A nanobody against a RelE/ParE family toxin

Our target is a RelE/ParE family toxin from a type II toxin-antitoxin system of Campylobacterales. The site is a mostly helical surface, where hydrophobic side chains lie among polar and charged ones.

Here is the target sequence: MHKILYSNQAYTDLEEAISYISKESSRNAFEYLSRYENKIELLKLNPNMGNDCKNKNIKKSCKILVHESHIIVYKVIKSKKEIFIIRIFHASVNYKNKL

And here is the starting binder, a nanobody: EVQLVESGGRLVRTGGSLRLSCAASGDVDNIKQMGWFRQAPGKEREVVAEISAKFGPTWHADFVKGRFTISRDNAKNTVYLQMNSLKPEDTAVYYCAAILRENLSDEYDHWGQGTQVTVSS

Predicted structure:
Amino acid sequence: MHKILYSNQAYTDLEEAISYISKESSRNAFEYLSRYENKIELLKLNPNMGNDCKNKNIKKSCKILVHESHIIVYKVIKSKKEIFIIRIFHASVNYKNKL
Amino acid sequence: EVQLVESGGRLVRTGGSLRLSCAASGDVDNIKQMGWFRQAPGKEREVVAEISAKFGPTWHADFVKGRFTISRDNAKNTVYLQMNSLKPEDTAVYYCAAILRENLSDEYDHWGQGTQVTVSS
């Protein structure tokens, strides 16, 4: 089973998403986080479940996984059995310019 | 496997304060989320507060807001419930509970033995 690693920016991205939701509803923030962590557990079992970034005209070696209103950008490091979470963007963001 | 042990429950007077502790042991890195629940005699168990094991957010039920605060000390693998302005209706057995990362149902699947809190007039 693959190990999950976060970039510093991805960790901050997630905290900002949770904080934003929490301003509207702390219950919704907790439920969002719980579902996010379940999605990550599924990703550990199926590392390639995301869509290849090249299918979105992004030239970087990465994959994109949609989680509710957010987009998880990650890559699989097969030699180390690692999944590296690069960024987490809200779906309304033009994230291609930020990769 | 994870074990949860509550402590700190006792008899206190109305208006008093109390801090409950929940020590987690075993495979603690596998804990996704923890919470405090309570159950008064003849009533269903109800959630009091929840806290992420890894991230920042906490949540408190409306009936305790402003009075109770959940917090954690990751170095000690311990979650706390600070209970202020206690009322007789807070009398209950308080349970610590956890959700492990592999439990995709989002249901609390690990429970402590409970600690009795009694608030006298």

Every structure and binding verdict here comes from computation, not measurement. Residues are numbered sequentially along each chain, not by an antibody scheme.

At the start, the binder's CDR2 lays F55, P57 and W59 across target Y11, L14, I18, F30 and L33. Binder E50 forms a salt bridge with target R27, as binder R101 does with target E37. Binder K32 and D106 hydrogen-bond to target S34 and N38. Each step alters the parent sequence, meaning the best design so far, and is compared with it.

Looking first at S52Q/R101N, the predicted binding verdict is strongly unfavorable. In the parent, S52 of CDR2 only grazes target F30 and L33, while R101 of CDR3 pairs with target E37 and rests against E41. The variant has no reliable pose. Losing the positive charge may matter, but we cannot separate the two changes.

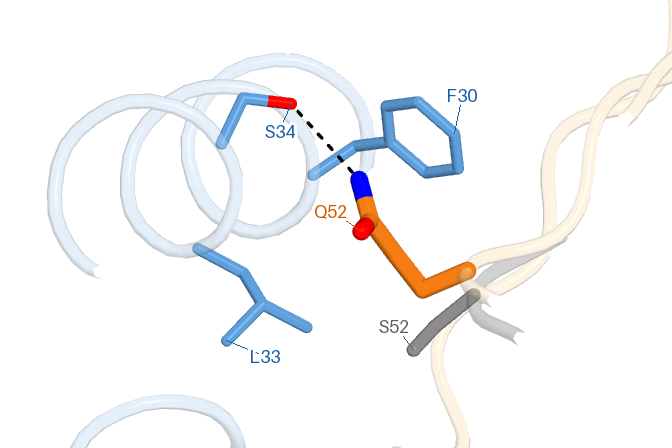
Binder change S52Q near target F30, L33 and S34, with the old side chain gray, the new one orange and target residues blue. Each close-up shows one of several predicted models, with close polar atoms joined by dashes; the text counts only contacts that most of the models share.

Consider P57F. Relative to the parent sequence, predicted affinity is greatly raised. The CDR2 proline touches target I18, F30 and L33; phenylalanine touches E15, I18 and L33, and binder Q33 gains a hydrogen bond to target S34. The larger side chain probably covers this hydrophobic patch better, and removing proline may also relax the loop. We carry P57F forward.

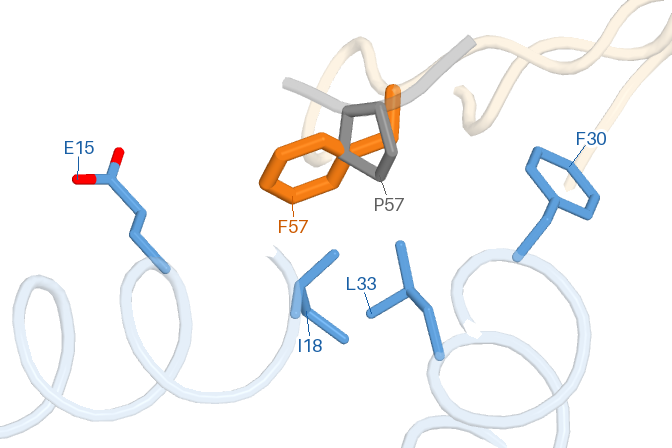
Binder change P57F with target E15, I18, F30 and L33.

E50W sharply weakens predicted binding. The CDR2 glutamate pairs with target R27 and lies against F30, whereas the tryptophan variant cannot be placed with confidence. A bulky, neutral ring presumably suits this spot poorly.

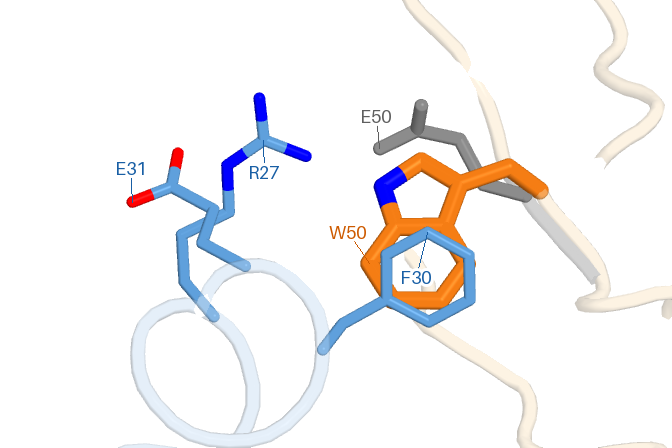
Binder change E50W, laid onto the earlier design's pose, with target R27, F30 and E31.

Carrying F57I/L104F, the binder is predicted to bind worse than the parent sequence. Isoleucine keeps target I18 and L33 but no longer reaches E15. In CDR3, F104 still meets target N38, E41 and L42, but the backbone hydrogen bond to N38 is gone. Either loss could be responsible.

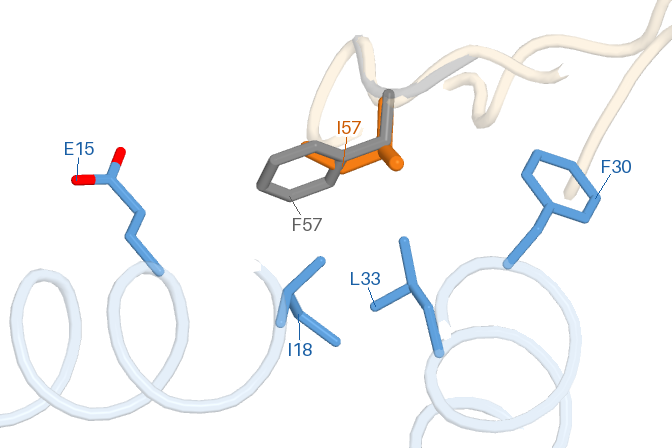
Binder change F57I with target E15, I18, F30 and L33.

For R101K/D106Y, the computed verdict is strongly unfavorable, and no dependable pose emerges. Both changes fall in CDR3, replacing the arginine that pairs with target E37 and the aspartate that bonds to target S34 and N38. Tyrosine may be too large for that polar spot, though the lysine could contribute too.

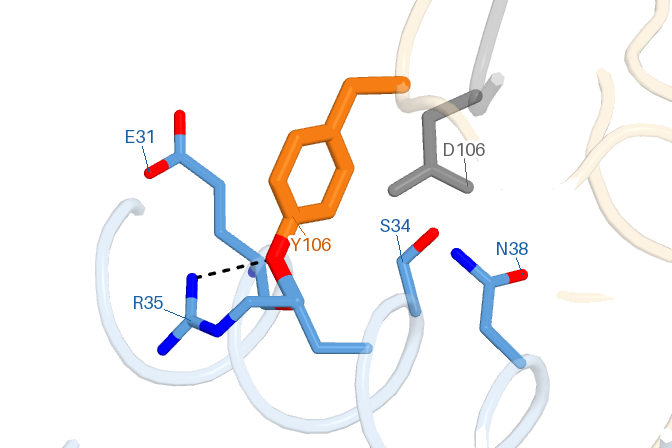
Binder change D106Y with target E31, S34, R35 and N38.

Now take E50V/S52H/L104M. Predicted affinity is greatly lowered. Valine still touches target F30 but cannot pair with R27. Histidine settles against target F30 and L33 and hydrogen-bonds to E37. Methionine keeps the leucine's neighbors but loses the backbone bond to target N38. Binder K32 also loses its bond to target S34, and binder R101 its contact with target E41. Together, the losses seem to outweigh the histidine's new contacts.

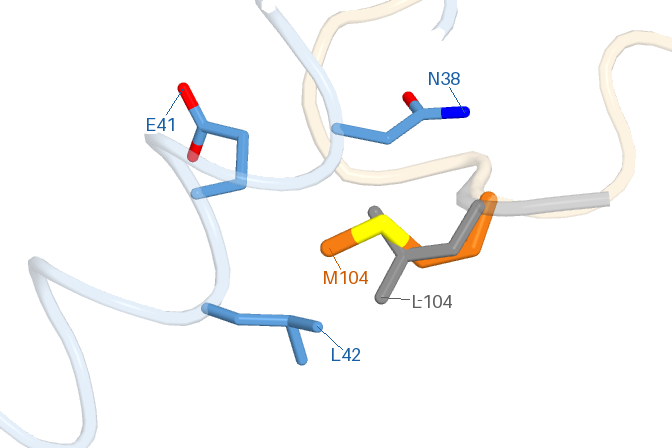
Binder change L104M with target N38, E41 and L42.

Q33W/K54H/D106S severely weakens modelled binding and leaves the pose uncertain. In the parent, Q33 of CDR1 lies against target F30 and bonds to S34, while K54 of CDR2 only brushes target Y6, Y11 and E37. With binder D106 replaced too, disrupted hydrogen bonding around target S34 and N38 is a plausible cause.

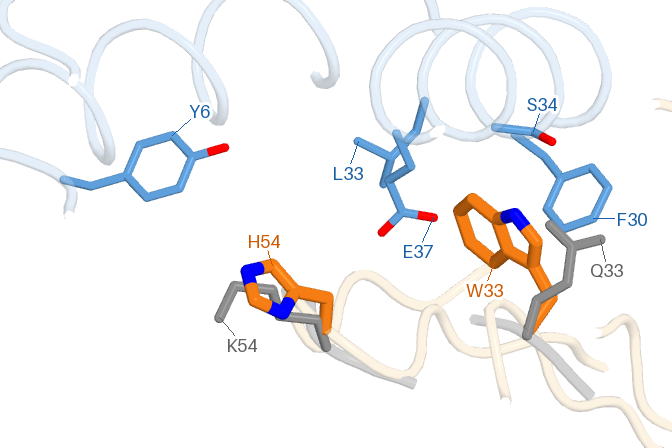
Binder changes Q33W/K54H with target Y6, F30, L33, S34 and E37.

With S52R/T58I/R101K, the binder is expected to bind far worse than the parent sequence. Its S52 and T58, both in CDR2, make only glancing contact around target F30, while its R101 supplies the salt bridge to target E37. A long arginine at binder position 52 might crowd the interface, but without a trustworthy pose that is a guess.

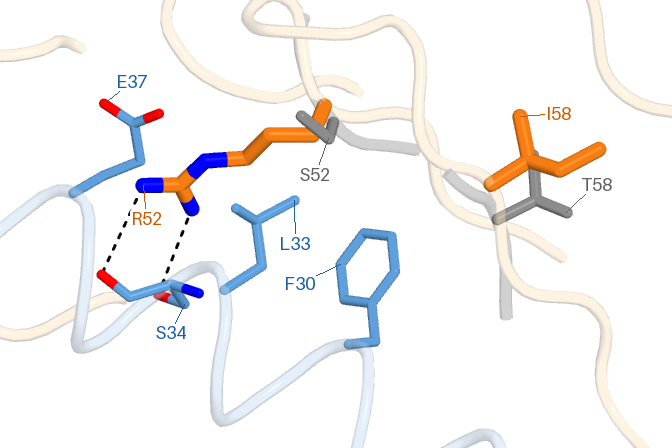
Binder changes S52R/T58I with target F30, L33, S34 and E37.

Looking at S52N/K54A/R101E, the predicted verdict is unfavorable. Asparagine fits against target F30 and L33 and hydrogen-bonds to E37, which the alanine only skims. Glutamate gives up the salt bridge and puts negative charge near target E41, and binder F55 loses contact with target E37. Repulsion from this acidic patch is a likely cost.

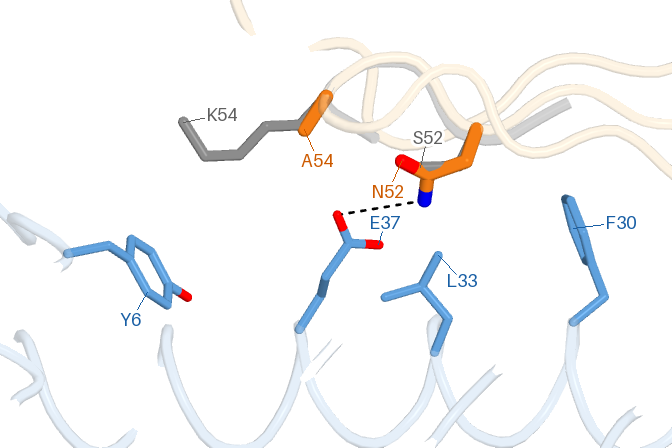
Binder changes S52N/K54A with target Y6, F30, L33 and E37.

Consider R101K alone. Predicted affinity is lowered. Lysine keeps the positive charge and the contact with target E41, but not the salt bridge to E37. In this parent, arginine's longer reach and broader charged tip appear to matter.

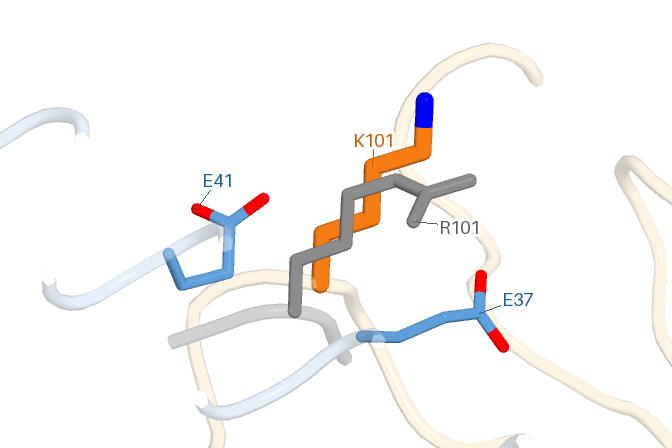
Binder change R101K with target E37 and E41.

E50D/F55M/R101N greatly weakens predicted binding, and the variant finds no convincing pose. The changes shorten the acid facing target R27, remove the ring lying on target Y11, L14, L33 and E37, and neutralize E37's salt-bridge partner. Any of these could contribute.

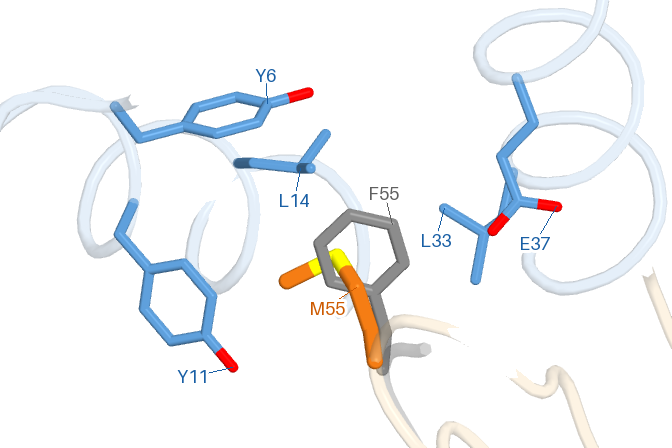
Binder change F55M with target Y6, Y11, L14, L33 and E37.

Carrying K32Y/W59H/L104T, the binder is predicted to bind worse, and its pose shifts. In CDR1, tyrosine trades lysine's hydrogen bonds for packing against target S34, R35 and N38. Histidine keeps the tryptophan's partners, target S26, R27 and F30, while threonine holds none of the leucine's contacts. Binder V47 and S52 gain contact with target R27 and S34 respectively, but binder F55 leaves target Y11, L14 and L33, and binder E50 approaches the like-charged target E31. The cost may lie in this wider rearrangement.

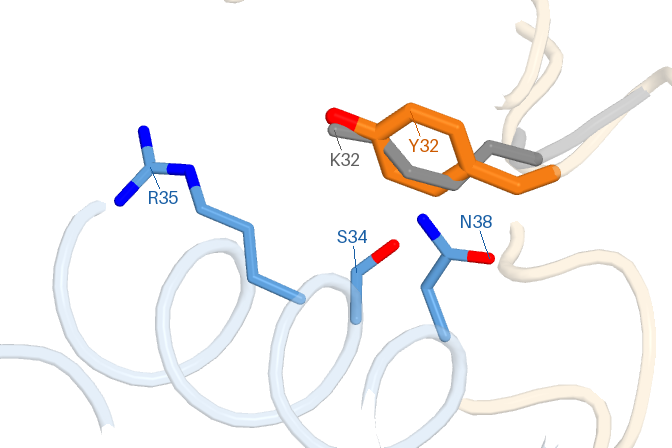
Binder change K32Y, with the old binder laid onto the new pose, beside target S34, R35 and N38.

For W59E, the computed verdict is unfavorable. Glutamate keeps contact with target S26, R27 and F30, and even adds a hydrogen bond to S26 and a salt bridge to R27. Yet binder K32 and Q33 both lose their bonds to target S34. Perhaps the broad tryptophan ring seats the binder in a way that local polar gains cannot replace.

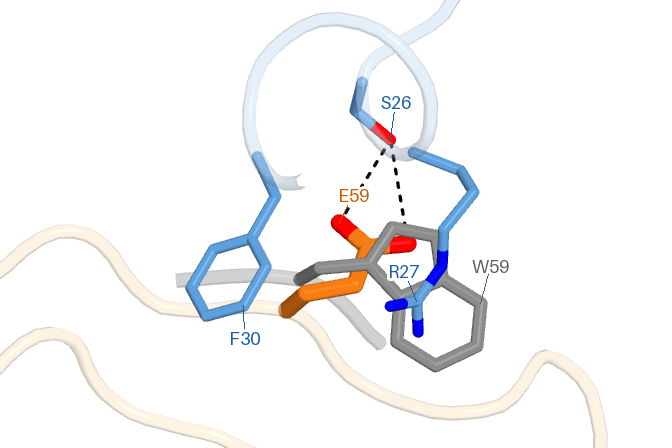
Binder change W59E with target S26, R27 and F30.

Take Q33Y/E50L/L104N. Predicted affinity falls steeply, with no reliable pose to inspect. The binder gives up the glutamine that bonds to target S34, the glutamate that pairs with target R27, and the leucine resting on target N38, E41 and L42. We cannot assign the loss to any one of them.

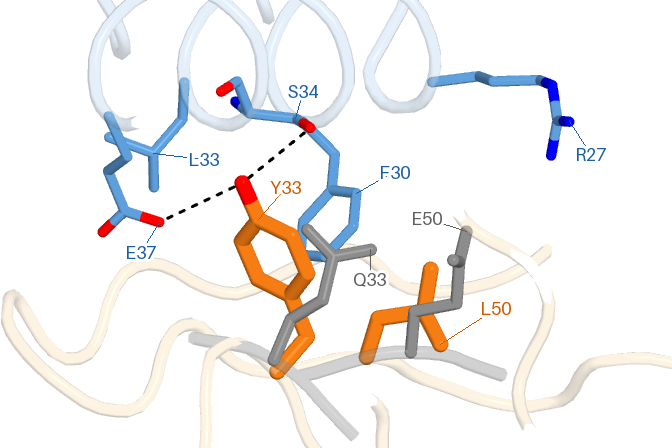
Binder changes Q33Y/E50L with target R27, F30, L33, S34 and E37.

K32H/E50Y/D106S sharply weakens modelled binding, and the pose is again unresolved. Binder K32 and D106 both bond to target S34 and N38, which shorter replacements may struggle to reach, and tyrosine offers no charge to target R27.

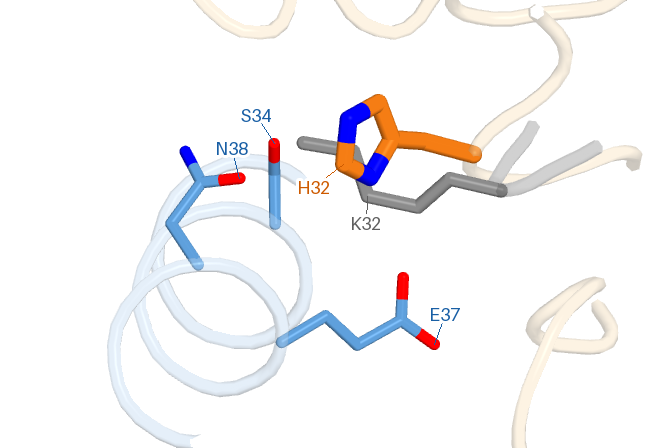
Binder change K32H with target S34, E37 and N38.

With S52N/T58A/R101K, the binder is predicted to bind better than the parent sequence. Where serine hardly reaches the target, asparagine meets L33 and hydrogen-bonds to E37. Alanine drops a faint contact with target F30, lysine touches target E41 without the salt bridge, and binder K32 gains packing against target S34 and a bond to its backbone. Since R101K alone is unfavorable, the other changes seem to compensate, perhaps because binder N52 takes over at target E37. We carry all three forward.

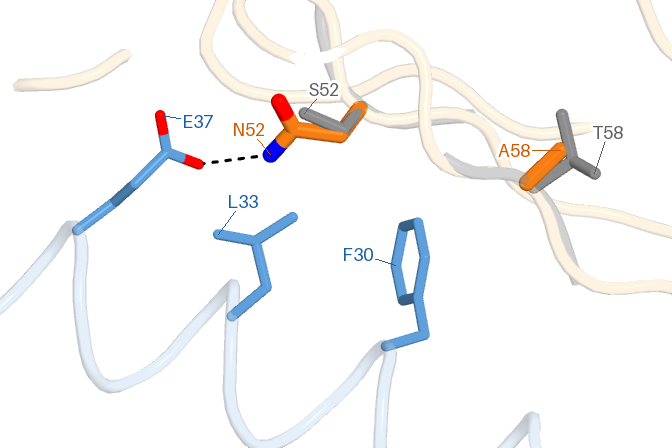
Binder changes S52N/T58A with target F30, L33 and E37.

Looking at F55W/D106N, the predicted verdict is favorable. Tryptophan keeps target Y6, Y11, L14 and L33 while letting go of E37. Binder D106 only grazes target S34 and N38 in this parent, and asparagine restores hydrogen bonds to both, though binder K32 loses its packing against target S34. The larger ring, the renewed bonds or both may explain the gain. Both changes join the parent sequence.

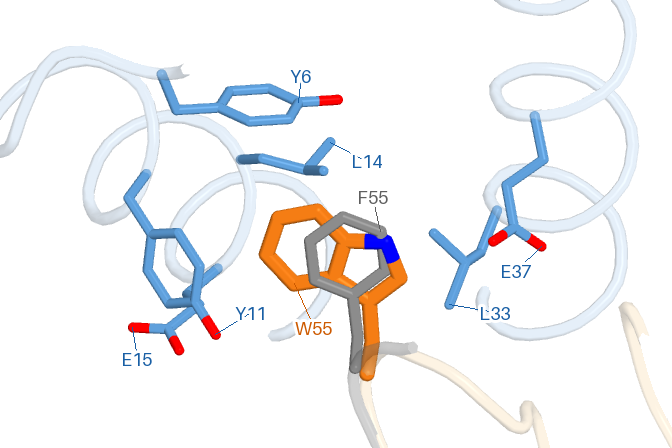
Binder change F55W with target Y6, Y11, L14, E15, L33 and E37.

Consider F57L. Predicted affinity is neither clearly raised nor lowered. In this parent, phenylalanine touches target I18, S22, S26, A29 and F30. Leucine covers target I18, A29, F30 and L33, and binder E50 regains a salt bridge to target R27 that the parent has lost. These differences appear to balance, and the parent keeps F57.

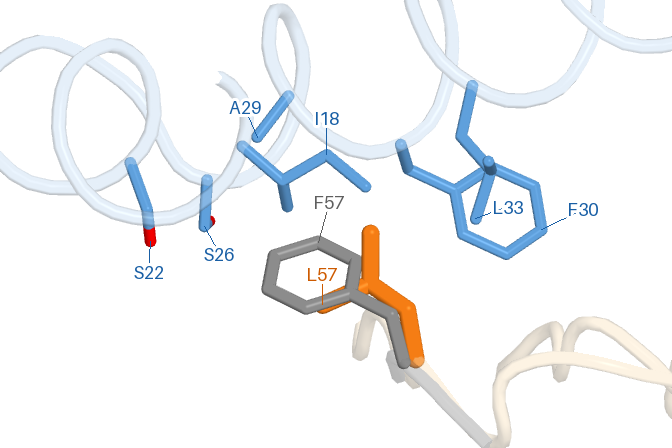
Binder change F57L with target I18, S22, S26, A29, F30 and L33.

The best design overall carries S52N/F55W/P57F/T58A/R101K/D106N. It is predicted to bind far better than the start, with a confidently modelled interface.

Here is its sequence: EVQLVESGGRLVRTGGSLRLSCAASGDVDNIKQMGWFRQAPGKEREVVAEINAKWGFAWHADFVKGRFTISRDNAKNTVYLQMNSLKPEDTAVYYCAAILKENLSNEYDHWGQGTQVTVSS

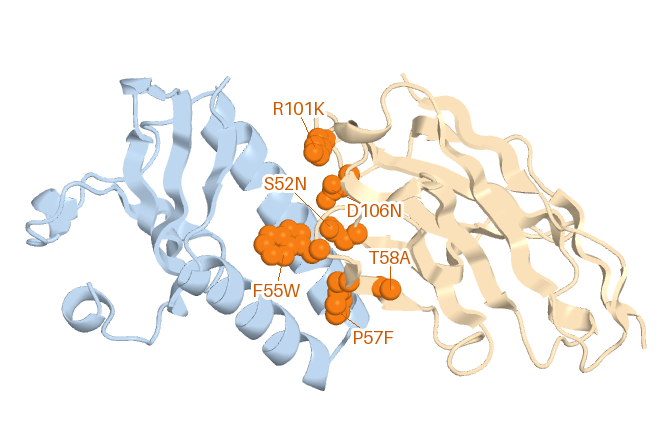
The whole final complex, with the target pale blue, the binder pale orange and side chains that differ from the start as orange spheres.

So what does this target want? The predictions favor large hydrophobic side chains in the binder's CDR2: W55 over target Y6, Y11, L14 and L33, phenylalanine or leucine at 57 over target I18, A29 and F30, and W59 against target S26, R27 and F30. Binder position 57 gives the clearest gain from a single change.

Beside that patch, they favor hydrogen-bonding side chains: binder K32 and N106 for target S34 and N38, binder Q33 for target S34, and binder N52 for target E37. Binder L104 adds packing on target N38 and L42. These preferences rest on combined changes, so they are less certain. At binder position 101 they favor a positive residue, with lysine serving in the company of N52 and A58. At binder position 50 they favor glutamate, since every variant replacing it fares far worse, although its salt bridge is absent from the best design and cannot be the whole reason.

The predictions argue against negative charge facing target E37 and E41, a bulky ring at binder position 50, trading binder W59 for an acid, and new contacts that come at the expense of the hydrogen bonds around target S34 and N38.